The target is a TIGR02301 family protein from Hyphomicrobiales, possibly a single domain of it.

Target sequence: MLRMAEVLGSLHYLRNLCGETSSEWRDRMDAIIAAENPDETERLRLVSSFNHGYRAFSDNYLRCTPSALAAIDRYMKEGESLSNEIISRYGN

Starting nanobody, the binder, numbered sequentially: QVQLQESGGGLVQAGGSLRLSCAASGRTIVIYDMGWFRQAPGKEREFVATISSSRGSTYYTDSVKGRFTISRDNAKNTVYLQMNSLKPDDTAVYYCAAIFVYPRDYSSPSEYEYWGQGTQVTVSS

Modelled complex:
């Protein structure tokens, strides 16, 4: 779950940098927190992971470059894979 | 970079109302959590209200609950603070603030990355 939060944070920055103007990645993060119903310590760990993923790109990726688009593609694939693992593990 | 400009401050009698506006430029506010803070002379900057980027969840400091309403209009790229039943203790410079990352403590000024220059609200008795 922490890695999923981190991927969402990276996508939140990169997708908004590269033309997507939406709250989608933040909505997904809010949904994770709501579903996990964490105590304060675990909530702060999830939030820190999201912010770490965001900051991994925000300091050095100021324009939508080919490198930013490539990172988006990798994180979209990883996010899909993590979602499928979570559903497979906890589905039904 | 988002740039924030407050307006709508002024002099008002106790019991009156004001509506503050925070116009954003440079980036859409859709992606930011937005807040209002205030600072009276000789005091530290104090949390007033925040509204989340996604579902519009709102949070208020206790002294303004039921009197103040924060709202956002993403199409106008603007955040509002409707202030009703104003009291002399509400006299302060009001600041609009924004955070791009997920806030750990939305009531802490240190969480917010972008700030306006402030608008003066003066409530006379």
């Amino acid at each position: 779950m922490l890695r999923m939060a981190e991927v969402l944070g990276s996508l939140h920055y990169l997708r908004n940098l590269c033309g997507e103007t939406s709250s989608e990645w933040r909505d997904r993060m809010d949904a994770i927190i709501a579903a996990e119903n964490p105590d304060e310590t675990e909530r702060l760990r999830l939030v820190s992971s999201f912010n770490h993923g965001y900051r991994a790109f925000s300091d050095n990726y100021l324009r939508c470059t080919p490198s930013a688009l490539a990172a988006i593609d990798r994180y979209m694939k990883e996010g899909e894979s993590l979602s499928n693992e979570i559903i497979s593990r906890y589905g039904n | 970079q988002v740039q924030l400009q407050e307006s709508g401050g002024g002099l008002v009698q106790a019991g009156g109302s004001l509506r503050l506006s925070c116009a954003a430029s440079g980036r859409t506010i859709v992606i930011y959590d937005m807040g209002w803070f205030r600072q009276a002379p000789g005091k530290e900057r104090e949390f007033v209200a925040t509204i989340s980027s996604s579902r519009g969840s709102t949070y208020y400091t206790d002294s303004v609950k039921g009197r103040f309403t924060i709202s956002r209009d993403n199409a106008k790229n603007t955040v509002y603070l409707q202030m009703n039943s104003l009291k002399p203790d509400d006299t302060a410079v009001y600041y609009c603030a924004a955070i791009f990352v997920y806030p750990r403590d939305y009531s802490s000024p240190s969480e917010y990355e972008y700030w306006g220059q402030g608008t003066q609200v003066t409530v006379s008795s």

Every structure and every change in binding described here is predicted by computation, not measured.

The first mutant is I31F+R104S, and computed binding goes down. In the starting design, which serves as the template, binder I31 in CDR1 rests against target N16. Binder R104 in CDR3 lies along target L44 and makes a backbone hydrogen bond with target R43. Serine is probably too short to cover that leucine, but the mutant cannot be placed reliably on the target, and either swap could be responsible.

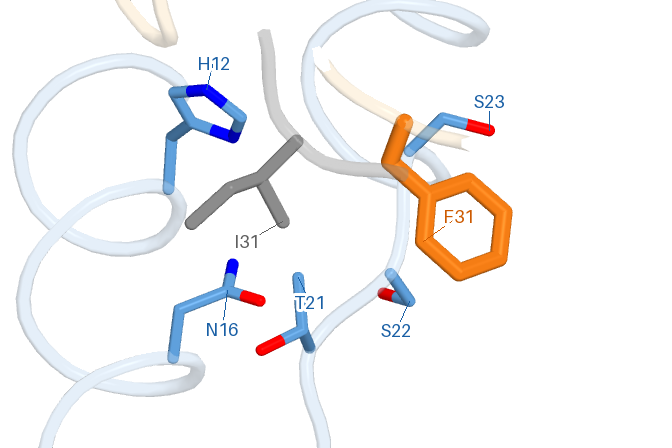
I31F near target H12, N16 and T21 to S23, with the old side chain gray, the new one orange and target residues blue. Only one of the repeated predictions is pictured each time, with dashes for its possible hydrogen bonds; the discussion ignores those that don't recur across predictions.

With S54L+R104K, computed binding also goes down. Binder S54 in CDR2 hydrogen bonds to target D27 and D30, and leucine would put a greasy group beside those acids. Lysine preserves the charge of binder R104 but lacks its broad, flat tip. No dependable complex emerges to show which matters.

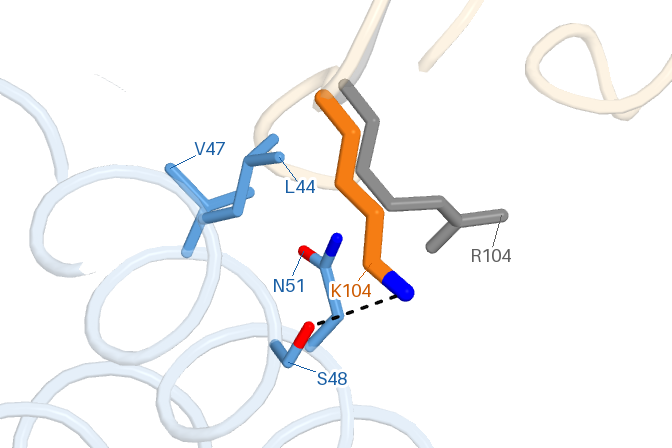
R104K beside target L44, V47, S48 and N51.

I31L+Y102F+R104D+P109E sends computed binding sharply down, leaving no credible binding mode. Binder Y102 in CDR3 has the widest reach at the interface: it nestles among target R26, M29, I33, V47 and F50, hydrogen bonds to target D30, and bonds through its backbone to target N51. Phenylalanine lacks the hydroxyl that presumably serves D30. The other swaps reshape binder I31, put an acid beside target L44, and replace a proline that has no lasting contact.

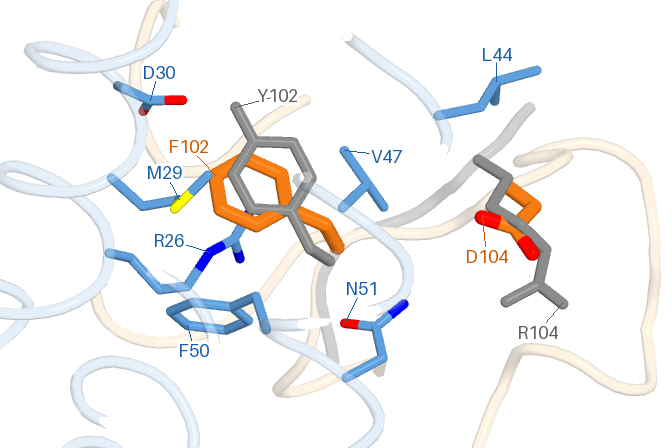
Y102F and R104D with target R26, M29, D30, L44, V47, F50 and N51.

For F100M+Y102R, computed binding goes down steeply. In the template, binder F100 lies against target Y13 and Y54, so the mutant removes two interface rings from CDR3. Arginine at 102 could in principle pair with target D30, but it would also bring a positive charge near target R26 and several nonpolar side chains. Its actual position is too uncertain to read.

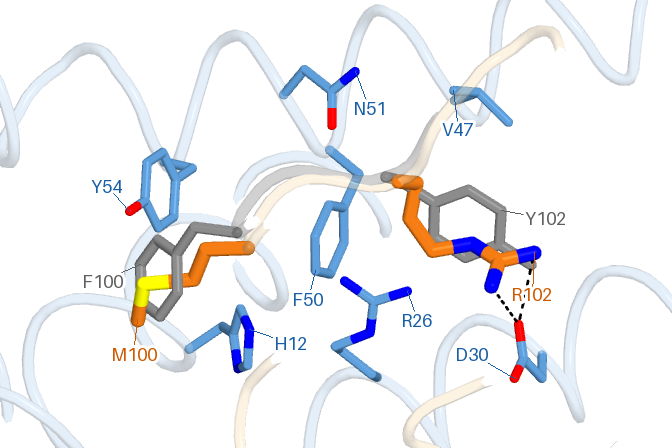
Y102R and F100M among target H12, R26, D30, V47, F50, N51 and Y54.

S52T+S54G leaves computed binding about level, and the template stays. Binder position 52 only grazes target R26, whether serine or threonine. Glycine at binder position 54 gives up the hydrogen bonds to target D27 and D30, and merely brushes target S23 and D27. Those bonds seem to be worth little, perhaps because water satisfies exposed acids about as well as serine does.

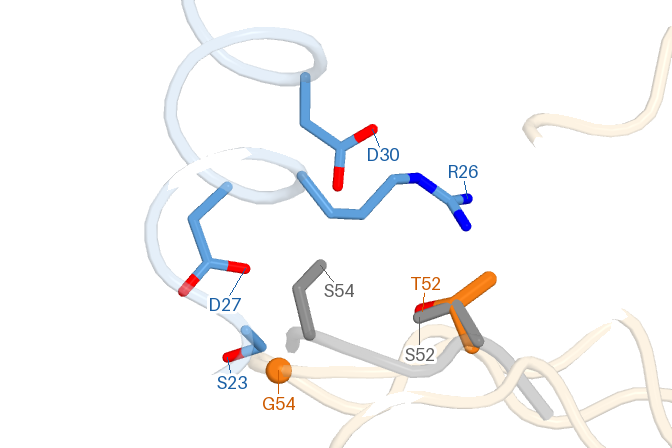
S54G and S52T opposite target S23, R26, D27 and D30.

Computed binding goes down with S52E+F100L. Glutamate at binder position 52 might be expected to pair with target R26, yet it finds no stable partner, and binder S54 no longer sits snugly against target D27. One possibility is that the acidic patch nearby disfavors another negative charge. Binder L100 keeps target Y54 but loses target Y13.

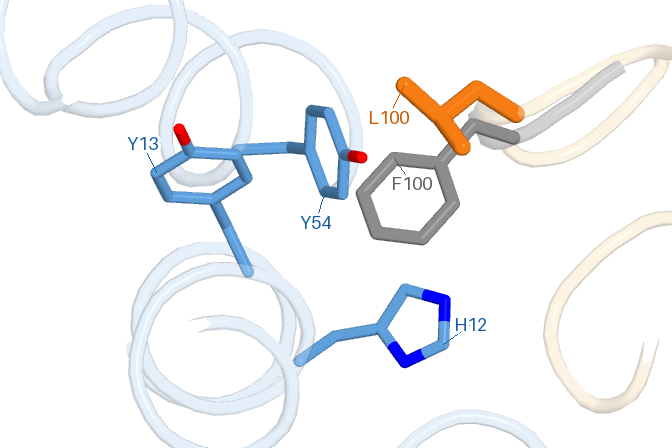
F100L beside target H12, Y13 and Y54.

The mutant I31P+S53A+S54F+R104N takes computed binding far down and has no trustworthy placement. Proline may constrain CDR1 where binder I31 met target N16, while phenylalanine puts a bulky ring by target D27 and D30. Asparagine shortens the side chain that covered target L44, and binder S53 had only glancing contact with target S23 and R26. The four effects cannot be separated.

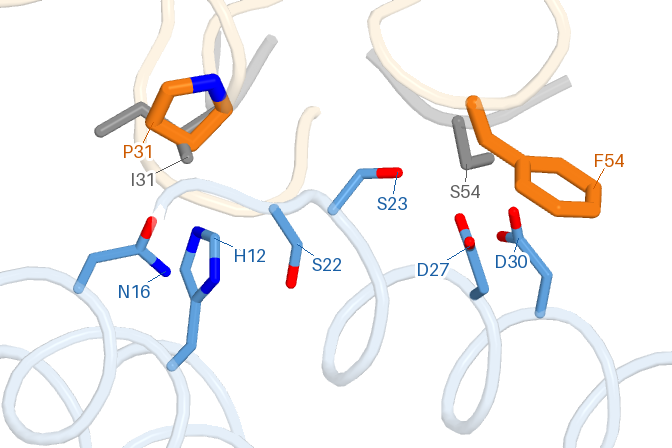
I31P and S54F with target H12, N16, S22, S23, D27 and D30.

With V30A+F100I, computed binding goes up. Binder V30 leaned on the target's T21 to S23 stretch, and alanine makes no persistent contact there. Binder I100, like the leucine before it, holds target Y54 and lets go of Y13. The contacts do not explain the gain, since both positions touch less than before. They do suggest that losing target Y13 was not the whole problem in S52E+F100L. Both swaps enter the template.

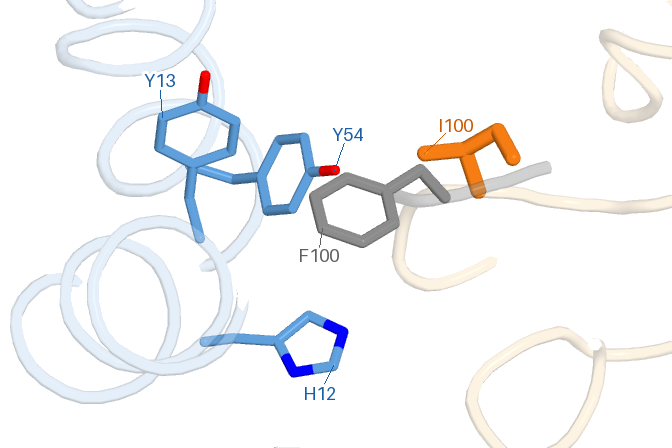
F100I next to target H12, Y13 and Y54.

On this new template, D33E+S53G+S54L+Y102T makes computed binding go down heavily. Binder D33 in CDR1 forms a salt bridge with target R26, and glutamate retains the charge but moves it outward by one carbon. Threonine cannot fill the space of the binder's Y102 ring, and the CDR2 swaps add flexibility and remove the serine that bonds to target D27 and D30. The modelled complex is too uncertain to single out a cause.

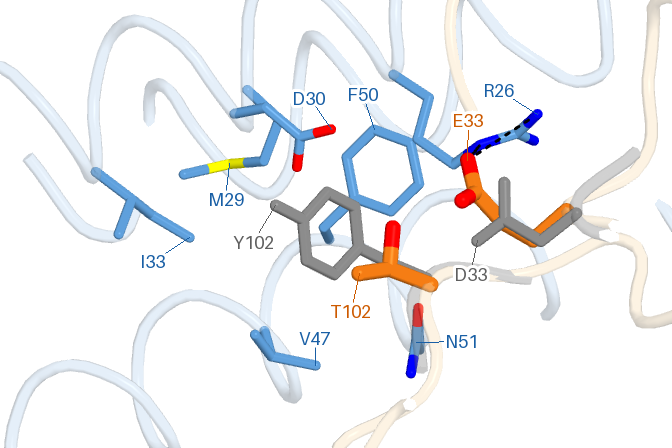
Y102T and D33E with target R26, M29, D30, I33, V47, F50 and N51.

Next comes I31F+I99R+I100F+V101A, and computed binding goes up. Binder F31 trades the isoleucine's contacts with target N16 and S22 for a ring spread across T21, S22 and S23. The restored binder F100 now reaches target H12, N16 and T21 as well as Y54, and makes a backbone hydrogen bond with H12. Binder A101 gives up target N51, keeps Y54 and gains a backbone hydrogen bond with target R26. Binder R99 just skims R26, where isoleucine had no regular contact.

The effects spread beyond the swaps. Binder Q1 and R27 gain hydrogen bonds to target Y13 and N16, respectively, and binder R104 extends onto target V47. Meanwhile binder T28 leaves target T21, binder S54 loses its bond to target D30, and R104 loses its bond to target R43. A plausible reading is that a small residue at 101 lets the two rings settle around the target's T21 loop, though no swap is tested alone. This mutant becomes the template, with A30 retained.

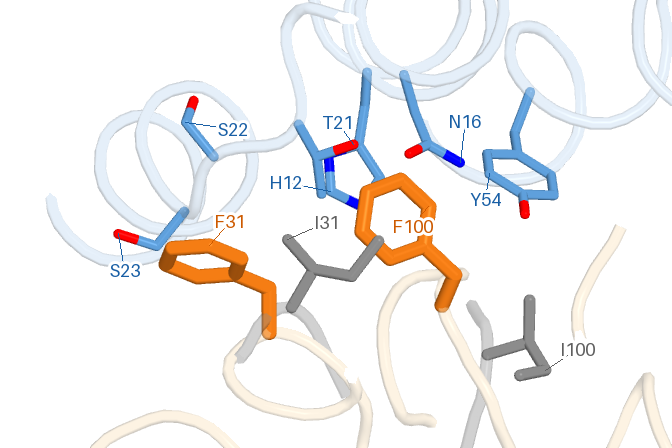
I31F and I100F against target H12, N16, T21, S22, S23 and Y54.

F31L+A101F+Y102F+E113D drives computed binding a long way down, with no reliable fit to the target. It removes the binder's ring from target T21 to S23, adds bulk beside target Y54, and deletes the hydroxyl facing target D30. Binder E113, which began in a salt bridge with target R55, now rests against target Y54 and hydrogen bonds to it. Aspartate may be too short to do the same.

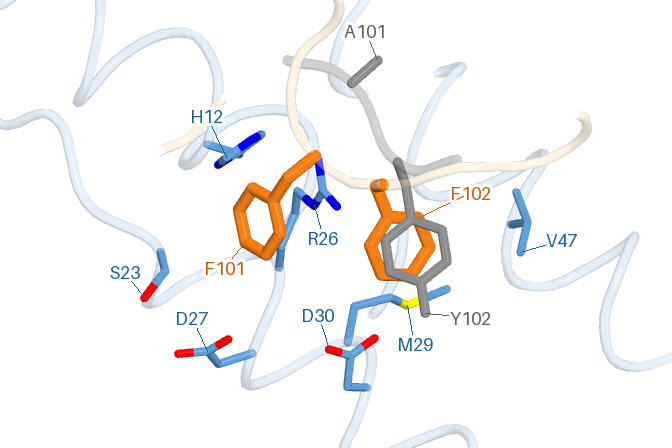
Y102F and A101F laid onto the template's pose, near target H12, S23, R26, D27, M29, D30 and V47.

Under D33R+P103D, computed binding goes down markedly. Both binder positions face target R26, with D33 supplying the salt bridge and P103 lying against it. Arginine at 33 would turn attraction into repulsion. The new aspartate evidently fails to compensate, and losing proline may loosen CDR3, although the prediction offers no firm structure to check.

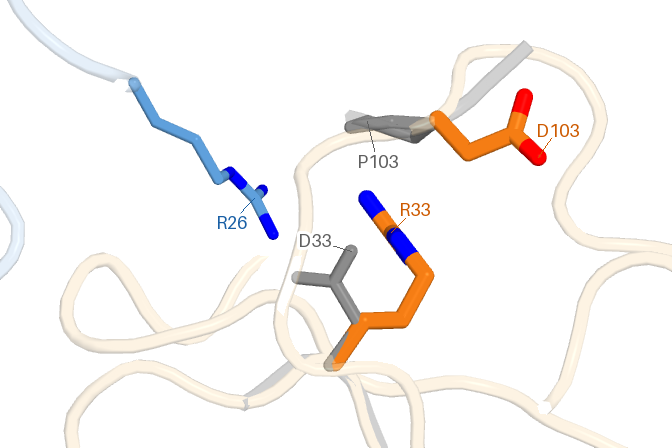
P103D and D33R laid onto the template's pose, beside target R26.

Reverting two positions with F31I+A101V makes computed binding go down by a wide margin. Binder I31 touches target T21 but misses S22 and S23. Binder V101 keeps the alanine's contacts with target R26 and Y54, yet binder F100 slips off target T21, and binder Q1 and R27 lose their hydrogen bonds to target Y13 and N16. Since R99 and F100 are still present, they are not sufficient for the earlier gain. F31, A101 or both appear to support the wider arrangement.

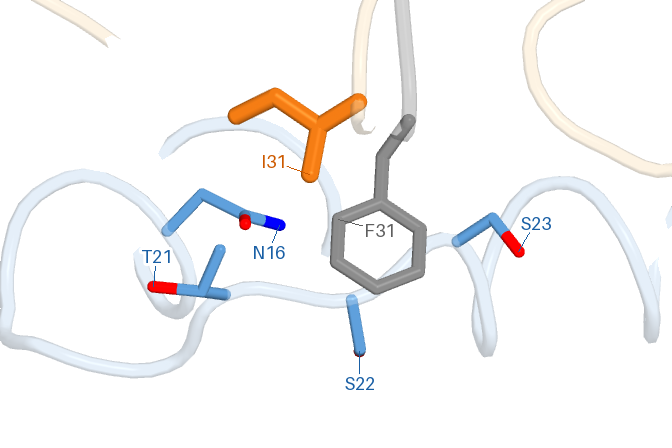
F31I alongside target N16, T21, S22 and S23.

With F100T+A101L+R104K+S110Q, computed binding again goes far down, and the nanobody shifts on the target. Binder T100 touches and hydrogen bonds to target Y54 but abandons H12, N16 and T21. Binder L101 lies against target N51, Y54 and R55, without the backbone bond to R26. Binder K104 keeps target L44 and regains the R43 backbone bond but loses V47, while binder Q110 drops a faint contact with target R55.

Elsewhere, binder F31 moves from target T21 toward N16, binder S54 recovers its bond to target D30, and the bonds from binder Q1 and R27 disappear. The new contacts apparently cannot replace the lost hold around target N16 and T21.

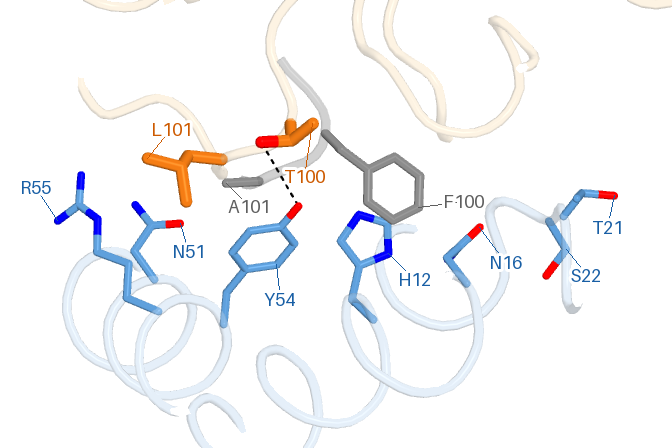
F100T and A101L with target H12, N16, T21, S22, N51, Y54 and R55.

Computed binding goes down strongly for D33E+A101Q+Y102H+P103W, whose position on the target is unresolved. All four binder residues contact target R26 in the template, and three of them grow, which could crowd that arginine. Histidine at 102 remains aromatic, but it is smaller and more polar than tyrosine, probably a poorer match for target M29, I33, V47 and F50.

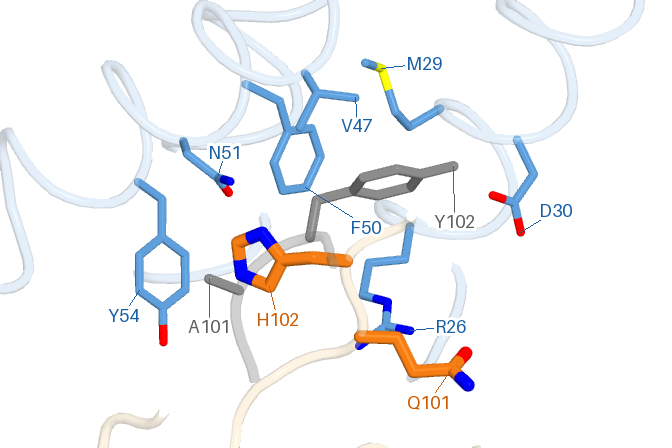
Y102H and A101Q laid onto the template's pose, with target R26, M29, D30, V47, F50, N51 and Y54.

D33T+S53N+Y102L+S110N likewise brings computed binding well down, and no convincing complex forms. Threonine removes the binder's charge opposite target R26. Leucine at 102 is nonpolar enough for the surrounding side chains but has nothing to offer target D30. The two binder serines only brushed target R26 and R55, making them less likely causes.

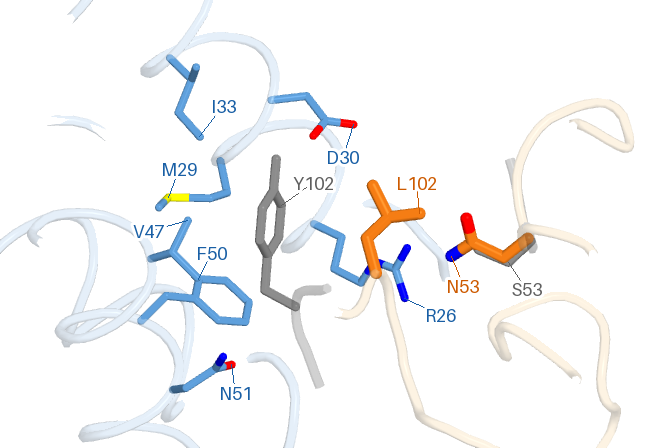
Y102L and S53N laid onto the template's pose, among target R26, M29, D30, I33, V47, F50 and N51.

For F100Y+A101K+Y102S+R104W, computed binding goes down a great deal. The swaps add a hydroxyl to the binder ring beside target H12 and N16, put a long, positive side chain near target R26, and set a large ring over target L44 and V47. Serine would leave the space of binder Y102 mostly empty. Without a dependable structure, these remain suspects only.

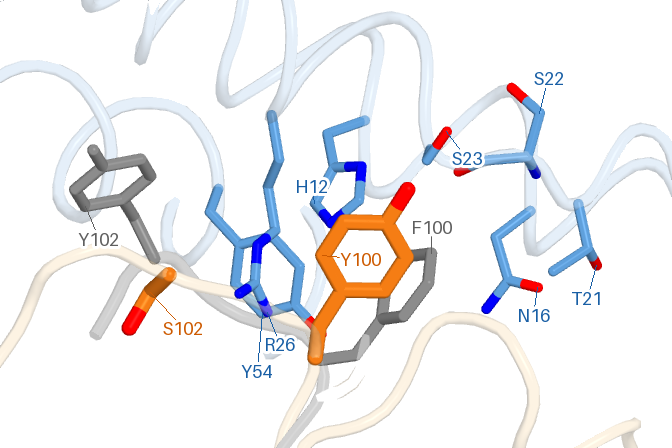
F100Y and Y102S laid onto the template's pose, near target H12, N16, T21, S22, S23, R26 and Y54.

The best design overall is the template carrying V30A+I31F+I99R+V101A, with position 100 back at its original phenylalanine. Its computed binding is far above that of the start, and its interface is predicted with moderate confidence.

Final sequence: QVQLQESGGGLVQAGGSLRLSCAASGRTIAFYDMGWFRQAPGKEREFVATISSSRGSTYYTDSVKGRFTISRDNAKNTVYLQMNSLKPDDTAVYYCAARFAYPRDYSSPSEYEYWGQGTQVTVSS

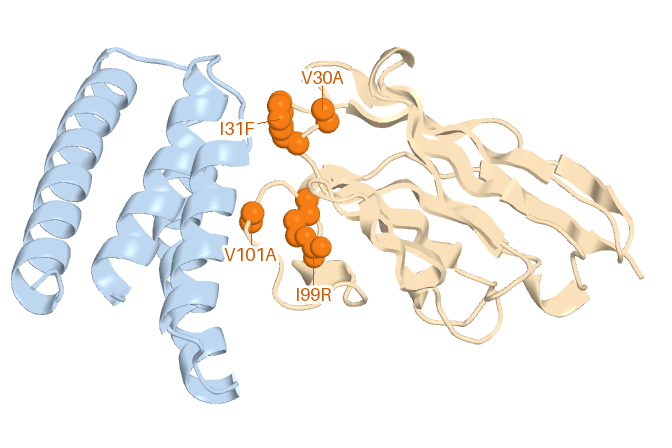
The whole final complex, with the target pale blue, the binder pale orange and side chains that differ from the start as orange spheres.

For this target, the predictions favor tyrosine at binder position 102, with a ring for the nonpolar patch of target M29, I33, V47 and F50 and a hydroxyl for D30. They also favor aspartate at binder position 33 and proline at 103, both against target R26. Every mutant altering any of these three has far lower computed binding, though each carries other swaps too.

Around target H12, N16 and the T21 loop, the preferred combination is phenylalanine at binder positions 31 and 100 with a small alanine at 101. Hydrogen bonds from binder Q1 to target Y13, and from binder R27 and Y32 to target N16, accompany it. On the flanks, the long binder R104 covers target L44 and V47, and binder E113 bonds to target Y54.

Binder position 54 tolerates serine or glycine, while leucine and phenylalanine there appear only in mutants with weaker predicted binding. The predictions also argue against bulk at binder position 101, positive charge in place of binder D33, and replacing the Y102 ring or its hydroxyl.